A lone tryptophan, set in a helix among proline-rich loops and a few arginines, marked our site on the target, a bacterial putative enoyl-CoA hydratase 1.

Here was the target: MSHVFRTAQDLLAAEGLDLGHTDWLTIDQQRIDLFAEATSDHQWIHVDPVRAASGPFGACIAHGYLTQSLANLFMPQLLILENMAMGVNYGSDRVRFPAPVRVDSRVRGSGQILRAEQLGDAVQLVLRMTMEVEGQARPGCVIDTISRYTFNPISK

And here was our starting minibinder, 93 residues long: SNEAKQFLLSKMEAYLEFLLNSGNFYLMFVYYFVKWFIKLAEEIIEEDGGSDENVKEVLEELEELLEFVEEADEGDKEEIVERLQYVVELAKQ

Folding the sequences together gives this model.
Amino acid sequence: MSHVFRTAQDLLAAEGLDLGHTDWLTIDQQRIDLFAEATSDHQWIHVDPVRAASGPFGACIAHGYLTQSLANLFMPQLLILENMAMGVNYGSDRVRFPAPVRVDSRVRGSGQILRAEQLGDAVQLVLRMTMEVEGQARPGCVIDTISRYTFNPISK
Amino acid sequence: SNEAKQFLLSKMEAYLEFLLNSGNFYLMFVYYFVKWFIKLAEEIIEEDGGSDENVKEVLEELEELLEFVEEADEGDKEEIVERLQYVVELAKQ
Repeated sequence: MSHVFRTAQDLLAAEGLDLGHTDWLTIDQQRIDLFAEATSDHQWIHVDPVRAASGPFGACIAHGYLTQSLANLFMPQLLILENMAMGVNYGSDRVRFPAPVRVDSRVRGSGQILRAEQLGDAVQLVLRMTMEVEGQARPGCVIDTISRYTFNPISK
Repeated sequence: SNEAKQFLLSKMEAYLEFLLNSGNFYLMFVYYFVKWFIKLAEEIIEEDGGSDENVKEVLEELEELLEFVEEADEGDKEEIVERLQYVVELAKQ
């Protein structure tokens, strides 16, 4: 599902809107190993399948920050900004990791616009992204992202 | 076996040390690690037919800790650490 916004007013009017969810993405060991290499976080619970199999999670798990980083993959699938002049990721408010994401789990993003407000020439959007894990009641990550968007003037 | 008891102790000590030195505190990790320690203690008891009273005490305290963790929040870190320290001391006896 996706929602399309063409003007600042369209986005401002969408405060509170549930954006639905994306399709599933499989988090395989190769992706986890690449993230481990990129961040220098090679703790055995992420990168040692033999040791992890007898550990507290029963398998390797994704880094919490890997799961968090998927917000930028999922968000454009839910929120389409046509006629955007500039979009800036300003930061985030809250990040939580309620459940592990085991290797070969399927993960998807869901989103809700928590706030949309005019900030100078931009609209500041607080979007709650939830990284859901197939078959788990608790998600792998919940993050409130803060973005700022400007739109091109509309010709008459 | 004595090897299994030493494995359990070493893992609890390592996790306790991680908790004491880490800037990050994740209740989700506490939950899964304590469950893992419970599983290890249960395996020791099954292996020795329940003959080690000390491991039985360790298991009982771990089960109470898990119950506490299920209702805990981030403000409970100090009590979780204290209870795990106590369990480690029991396991050394």

Every structure and binding verdict you will meet was computed, with no experiment behind it. Each step edited the current lead, meaning the best binder so far.

## Step 1: K11T and F33E

On the binder's first helix, K11 sat near the target's similarly charged R51; on its second, F33 rested against the target's P56. With K11T and F33E engineered in, the target was predicted to find the binder a far looser partner. No reliable pose emerged. Putting a charge against proline may have been costly, though the edits were not separated.

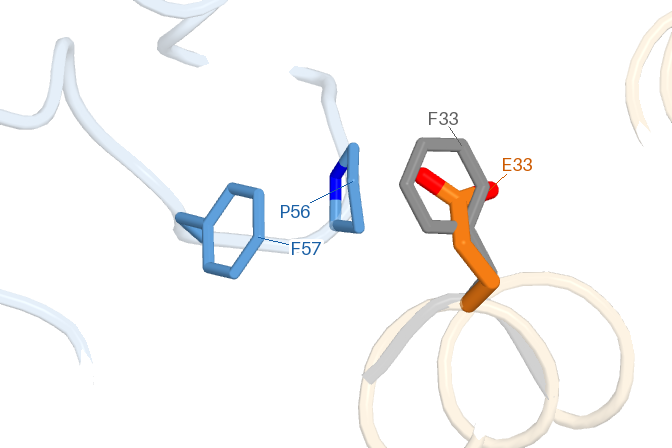
F33E overlaid on the earlier pose, with the old side chain gray, the new one orange, and target residues P56 and F57 blue. Only one of the repeated predictions is pictured each time, with dashes for its possible hydrogen bonds; only those that persist from model to model count as bonds in the text.

## Step 2: F33W

F33W enlarged the ring that met the target's P56. Compared with the current lead, it produced far looser predicted binding. The binder had no convincing placement, which suggested too little room for tryptophan's double ring.

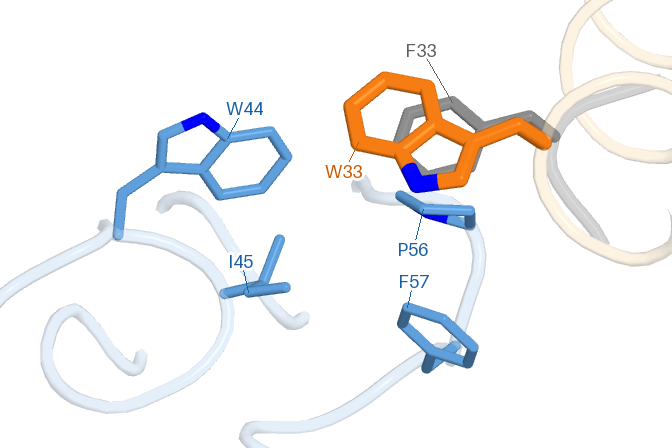
F33W beside target residues W44, I45, P56 and F57.

## Step 3: Y32F and F33M

Y32, also on the binder's second helix, lay against the target's F57 and P100, next to the contact between binder F33 and target P56. Scoring of Y32F with F33M placed the pair far below the current lead in predicted binding. The pose was uncertain; perhaps flexible methionine could not replace a flat ring.

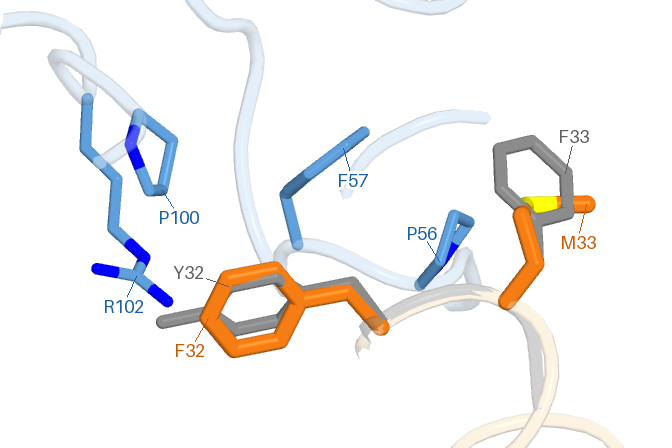
Y32F and F33M overlaid on the earlier pose, with target P56, F57, P100 and R102.

## Step 4: Y32F

Y32F alone removed the hydroxyl from the ring touching the target's F57 and P100. The target was expected to find this an essentially unchanged partner, and the current lead stayed. Both contacts survived, and binder W36 added packing against target S54. The hydroxyl thus seemed dispensable, pointing to F33M as the trouble in the previous step.

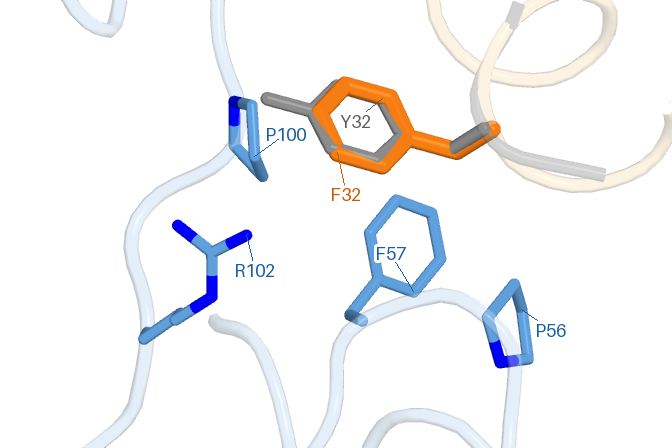
Y32F near target P56, F57, P100 and R102.

## Step 5: Y32I and F33L

Y32I and F33L put branched aliphatic chains where rings had met the target's F57, P100 and P56. Against the current lead, they gave far looser modelled binding. No dependable pose remained, so greasiness alone apparently could not substitute for aromatic shape.

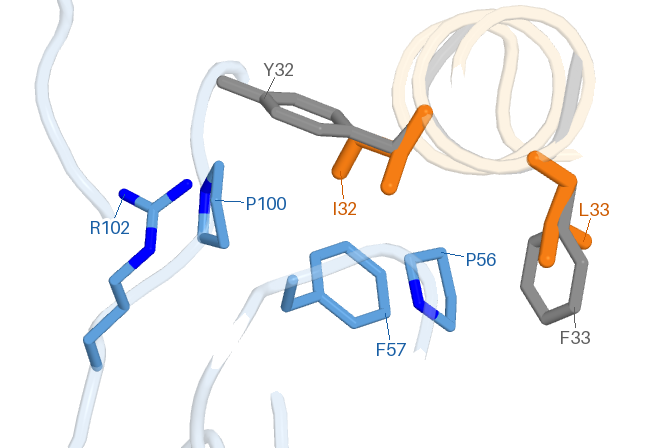
Y32I and F33L overlaid on the earlier pose, with target P56, F57, P100 and R102.

## Step 6: M28A and Y32P

M28A shortened a second-helix methionine lying along the target's P98, A99 and P100, while Y32P replaced the ring against its F57 and P100. The prediction placed the pair far below the current lead. The binder found no clear seat, plausibly because packing was lost and proline disrupted the helix.

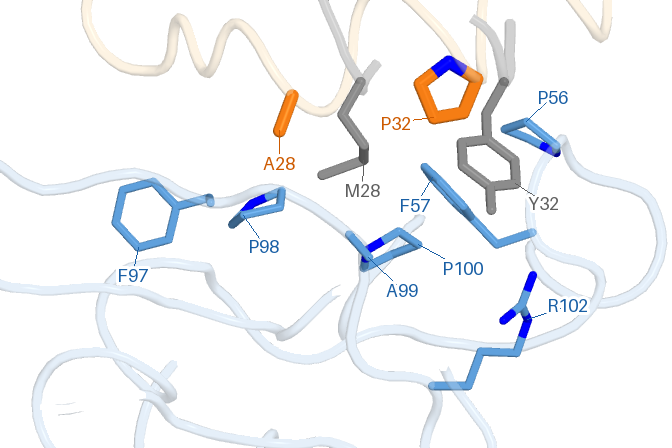
M28A and Y32P with target P56, F57, F97 through P100, and R102.

## Step 7: Y26I and M28F

The binder's loop residue Y26 touched the target's F97, and its M28 touched target P98 through P100. With Y26I and M28F built in, the target was predicted to find it a looser partner. The isoleucine only grazed F97, while the phenylalanine kept methionine's contacts and added target F57 and F97. Those contacts did not clearly explain the decline.

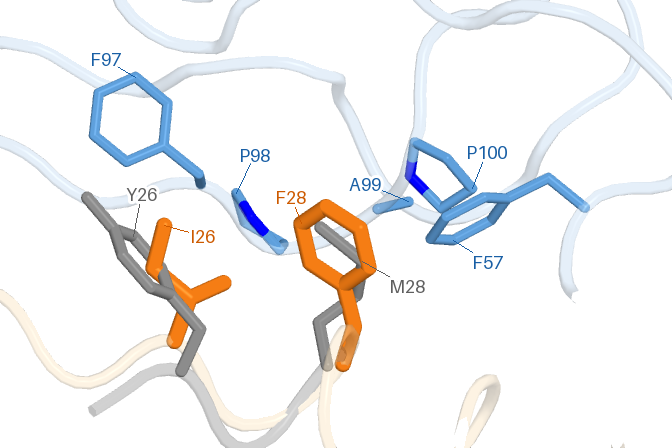
M28F and Y26I with target F57 and F97 through P100.

## Step 8: M28L and Y32R

M28L and Y32R changed the side chains covering the target's P98 through P100 and F57. Relative to the current lead, they produced far weaker computed binding. No trustworthy pose resulted; I would suspect arginine's charge on a nonpolar surface, though leucine may have contributed.

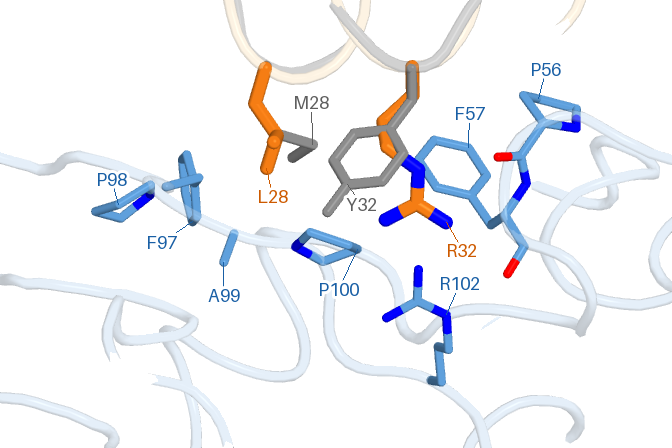
M28L and Y32R overlaid on the earlier pose, with target P56, F57, F97 through P100, and R102.

## Step 9: Y26Q and M28F

Y26Q and M28F replaced the residues touching the target loop from F97 to P100. Scoring put their predicted binding below the current lead's. The placement was uncertain, perhaps because polar glutamine and a rigid ring together suited that loop poorly.

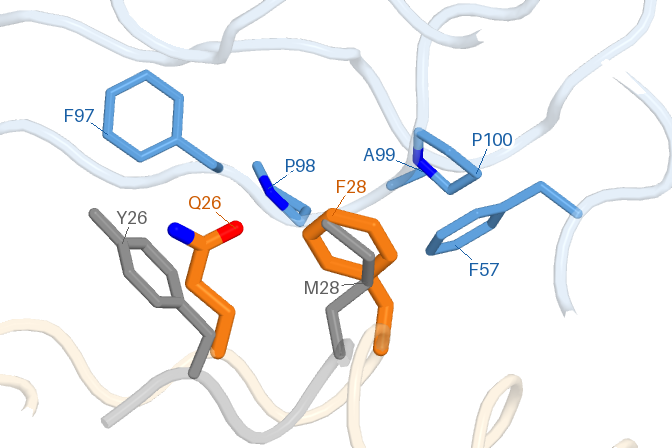
M28F and Y26Q with target F57 and F97 through P100.

## Step 10: Y32G

Y32G removed the whole side chain facing the target's F57 and P100. The target was expected to find this a far looser partner. No settled pose appeared, probably because glycine offered no packing and made the helix more flexible.

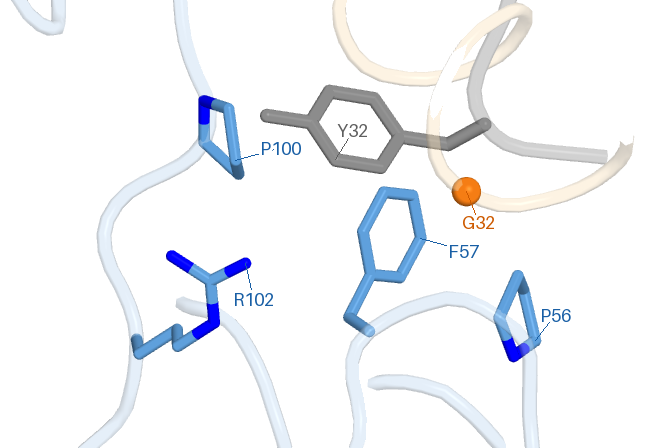
Y32G near target P56, F57, P100 and R102.

## Step 11: A14E

A14, on the binder's first helix, had no steady contact with the target. A14E, compared with the current lead, produced tighter predicted binding and was carried forward. The glutamate formed a salt bridge with target R51, and binder F18 settled against target Q43. Pairing opposite charges likely supplied the gain.

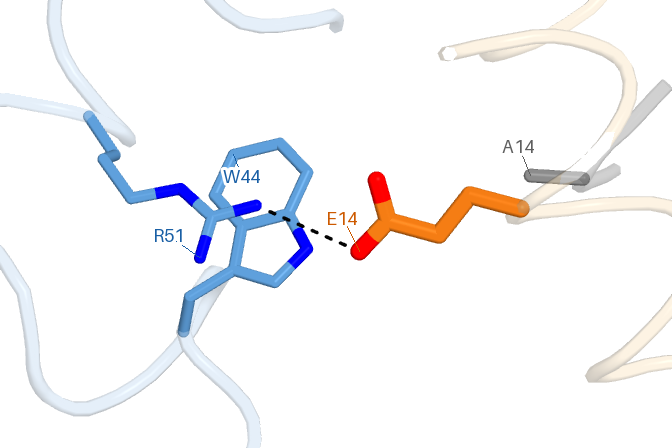
A14E beside target W44 and R51.

## Step 12: E14M

E14M exchanged the glutamate bridging to target R51 for an uncharged chain. The prediction ranked it below the current lead. Methionine leaned on target W44, but the bridge disappeared, as did binder W36's hydrogen bond to the target's S54 backbone. The new packing apparently could not repay those losses.

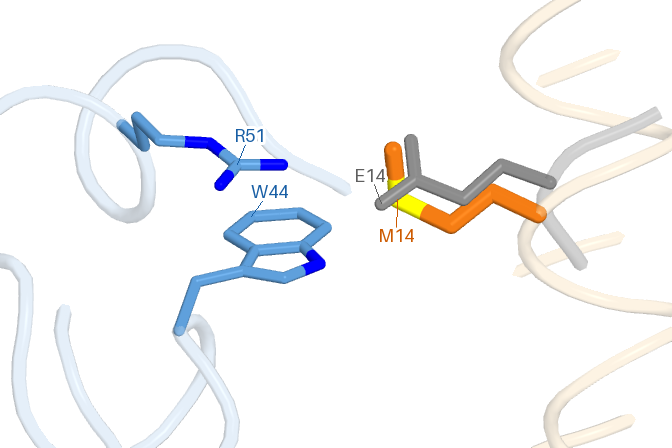
E14M beside target W44 and R51.

## Step 13: E14A and F29R

E14A replaced the partner of target R51, and F29R replaced a second-helix ring nestled against target I45, F57 and I61. With both introduced, the target was predicted to find a far looser partner. There was no credible pose. Since the starting binder had docked with that alanine, arginine in a hydrophobic patch seemed the larger problem.

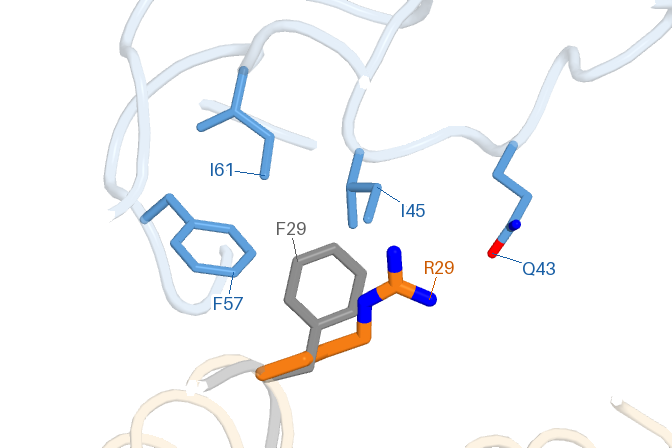
F29R overlaid on the earlier pose, with target Q43, I45, F57 and I61.

## Step 14: K11E and Y26I

K11E reversed the positive charge near target R51, and Y26I replaced the ring on target F97. Compared with the current lead, they gave far tighter modelled binding, and both were carried forward alongside A14E.

Binder E11 now formed a salt bridge with R51, while I26 made no lasting contact. Binder M28 also reached target F97, and binder F33 reached target I45. Turning repulsion into attraction was a plausible explanation, but neither edit was tested alone.

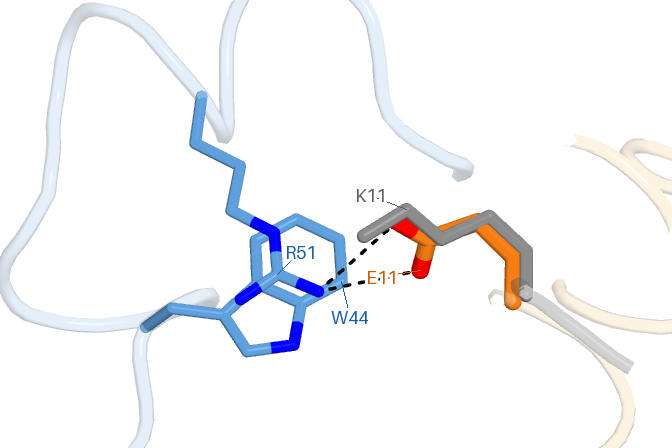
K11E beside target W44 and R51.

## Step 15: F18N

F18N put a small amide where a first-helix ring had touched target Q43. Scoring placed its predicted binding about level with the current lead, which was retained. Asparagine scarcely reached Q43, suggesting that this contact mattered little.

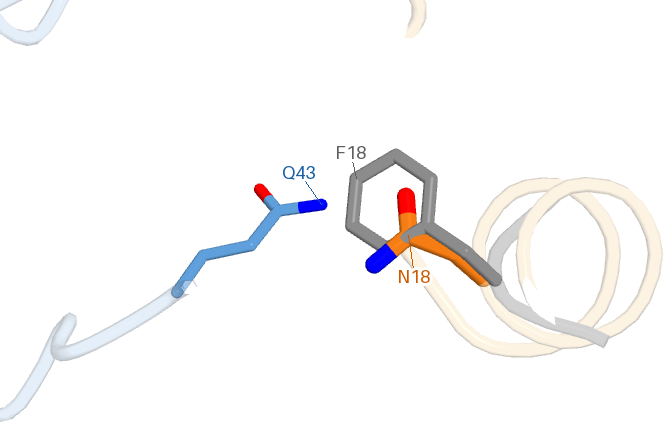
F18N beside target Q43.

## Step 16: F33H and W36T

By now, binder F33 touched target W44, I45 and P56. Its helix neighbour W36 covered target W44, G55 and P56 and hydrogen-bonded to the S54 backbone. Given F33H and W36T, the target was expected to find a far looser partner. No reliable placement survived, probably because two more polar residues could not cover that surface.

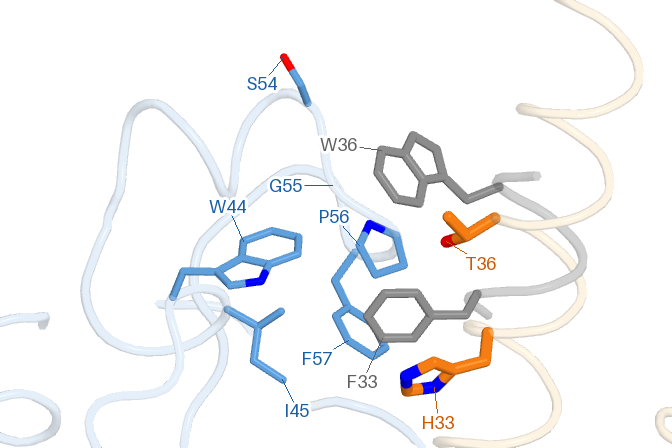
W36T and F33H with target W44, I45 and S54 through F57.

## Step 17: F18T and M28F

F18T and M28F altered the residues against target Q43 and F97 through P100, respectively. Beside the current lead, they produced far weaker predicted binding. Threonine only brushed Q43; phenylalanine kept the loop contacts and added target F57, but binder F33 lost target I45. As F18N had been tolerated, the bulky new ring may have shifted the helix, though it was never tested alone.

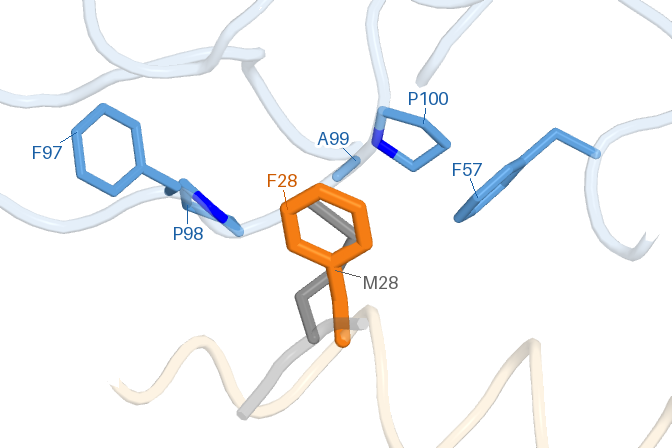
M28F with target F57 and F97 through P100.

## Step 18: W36R

W36R replaced the indole that lay on target W44, G55 and P56 and bonded to the S54 backbone. The computed ranking put it far below the current lead. Its pose was unresolved. Arginine could donate hydrogen bonds, but presumably lacked the broad nonpolar face this spot required.

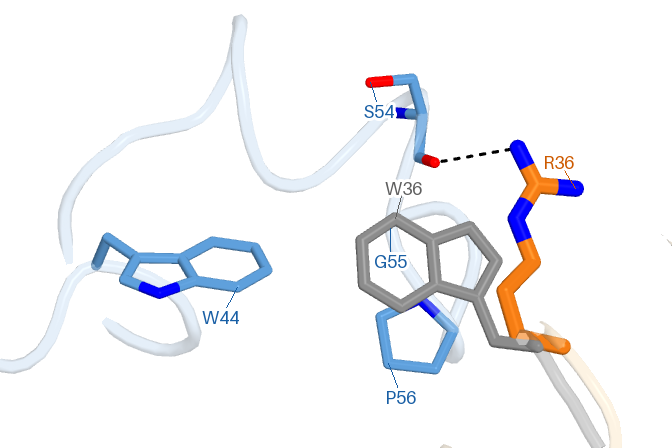
W36R with target W44, S54, G55 and P56.

## What the predictions favored

The best design came from step 14 and carried K11E, A14E and Y26I. It ranked far above the start, with a confidently predicted interface.

Its sequence was: SNEAKQFLLSEMEEYLEFLLNSGNFILMFVYYFVKWFIKLAEEIIEEDGGSDENVKEVLEELEELLEFVEEADEGDKEEIVERLQYVVELAKQ

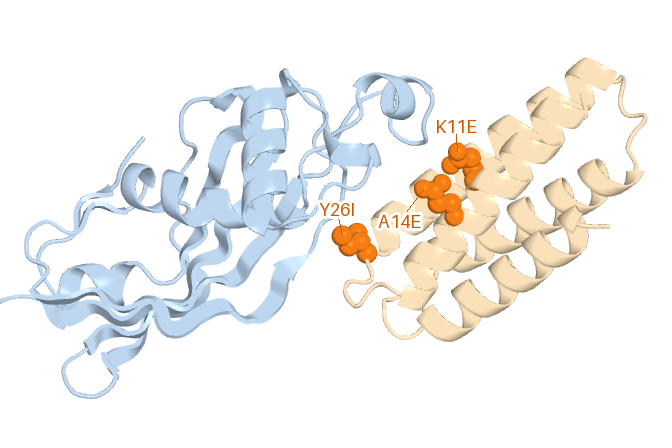
The final complex, with the target pale blue, the binder pale orange, and K11E, A14E and Y26I as orange spheres.

So what did this target want? The predictions favored a closely fitted aromatic face on the binder's second helix. That meant phenylalanine at 29 against target I45, F57 and I61; tyrosine or phenylalanine at 32 against target F57 and P100; phenylalanine at 33 against target W44, I45 and P56; and tryptophan at 36, supplying both packing and a backbone hydrogen bond.

Around that face, they favored flexible methionine at binder position 28 along the target's F97 loop, and glutamates at 11 and 14 facing its R51. Rings at binder positions 18 and 26 appeared dispensable. Although many edits came in pairs, the predictions argued against positive charge near target R51, extra bulk at binder positions 28 or 33, and charged, small or helix-breaking residues within the aromatic face.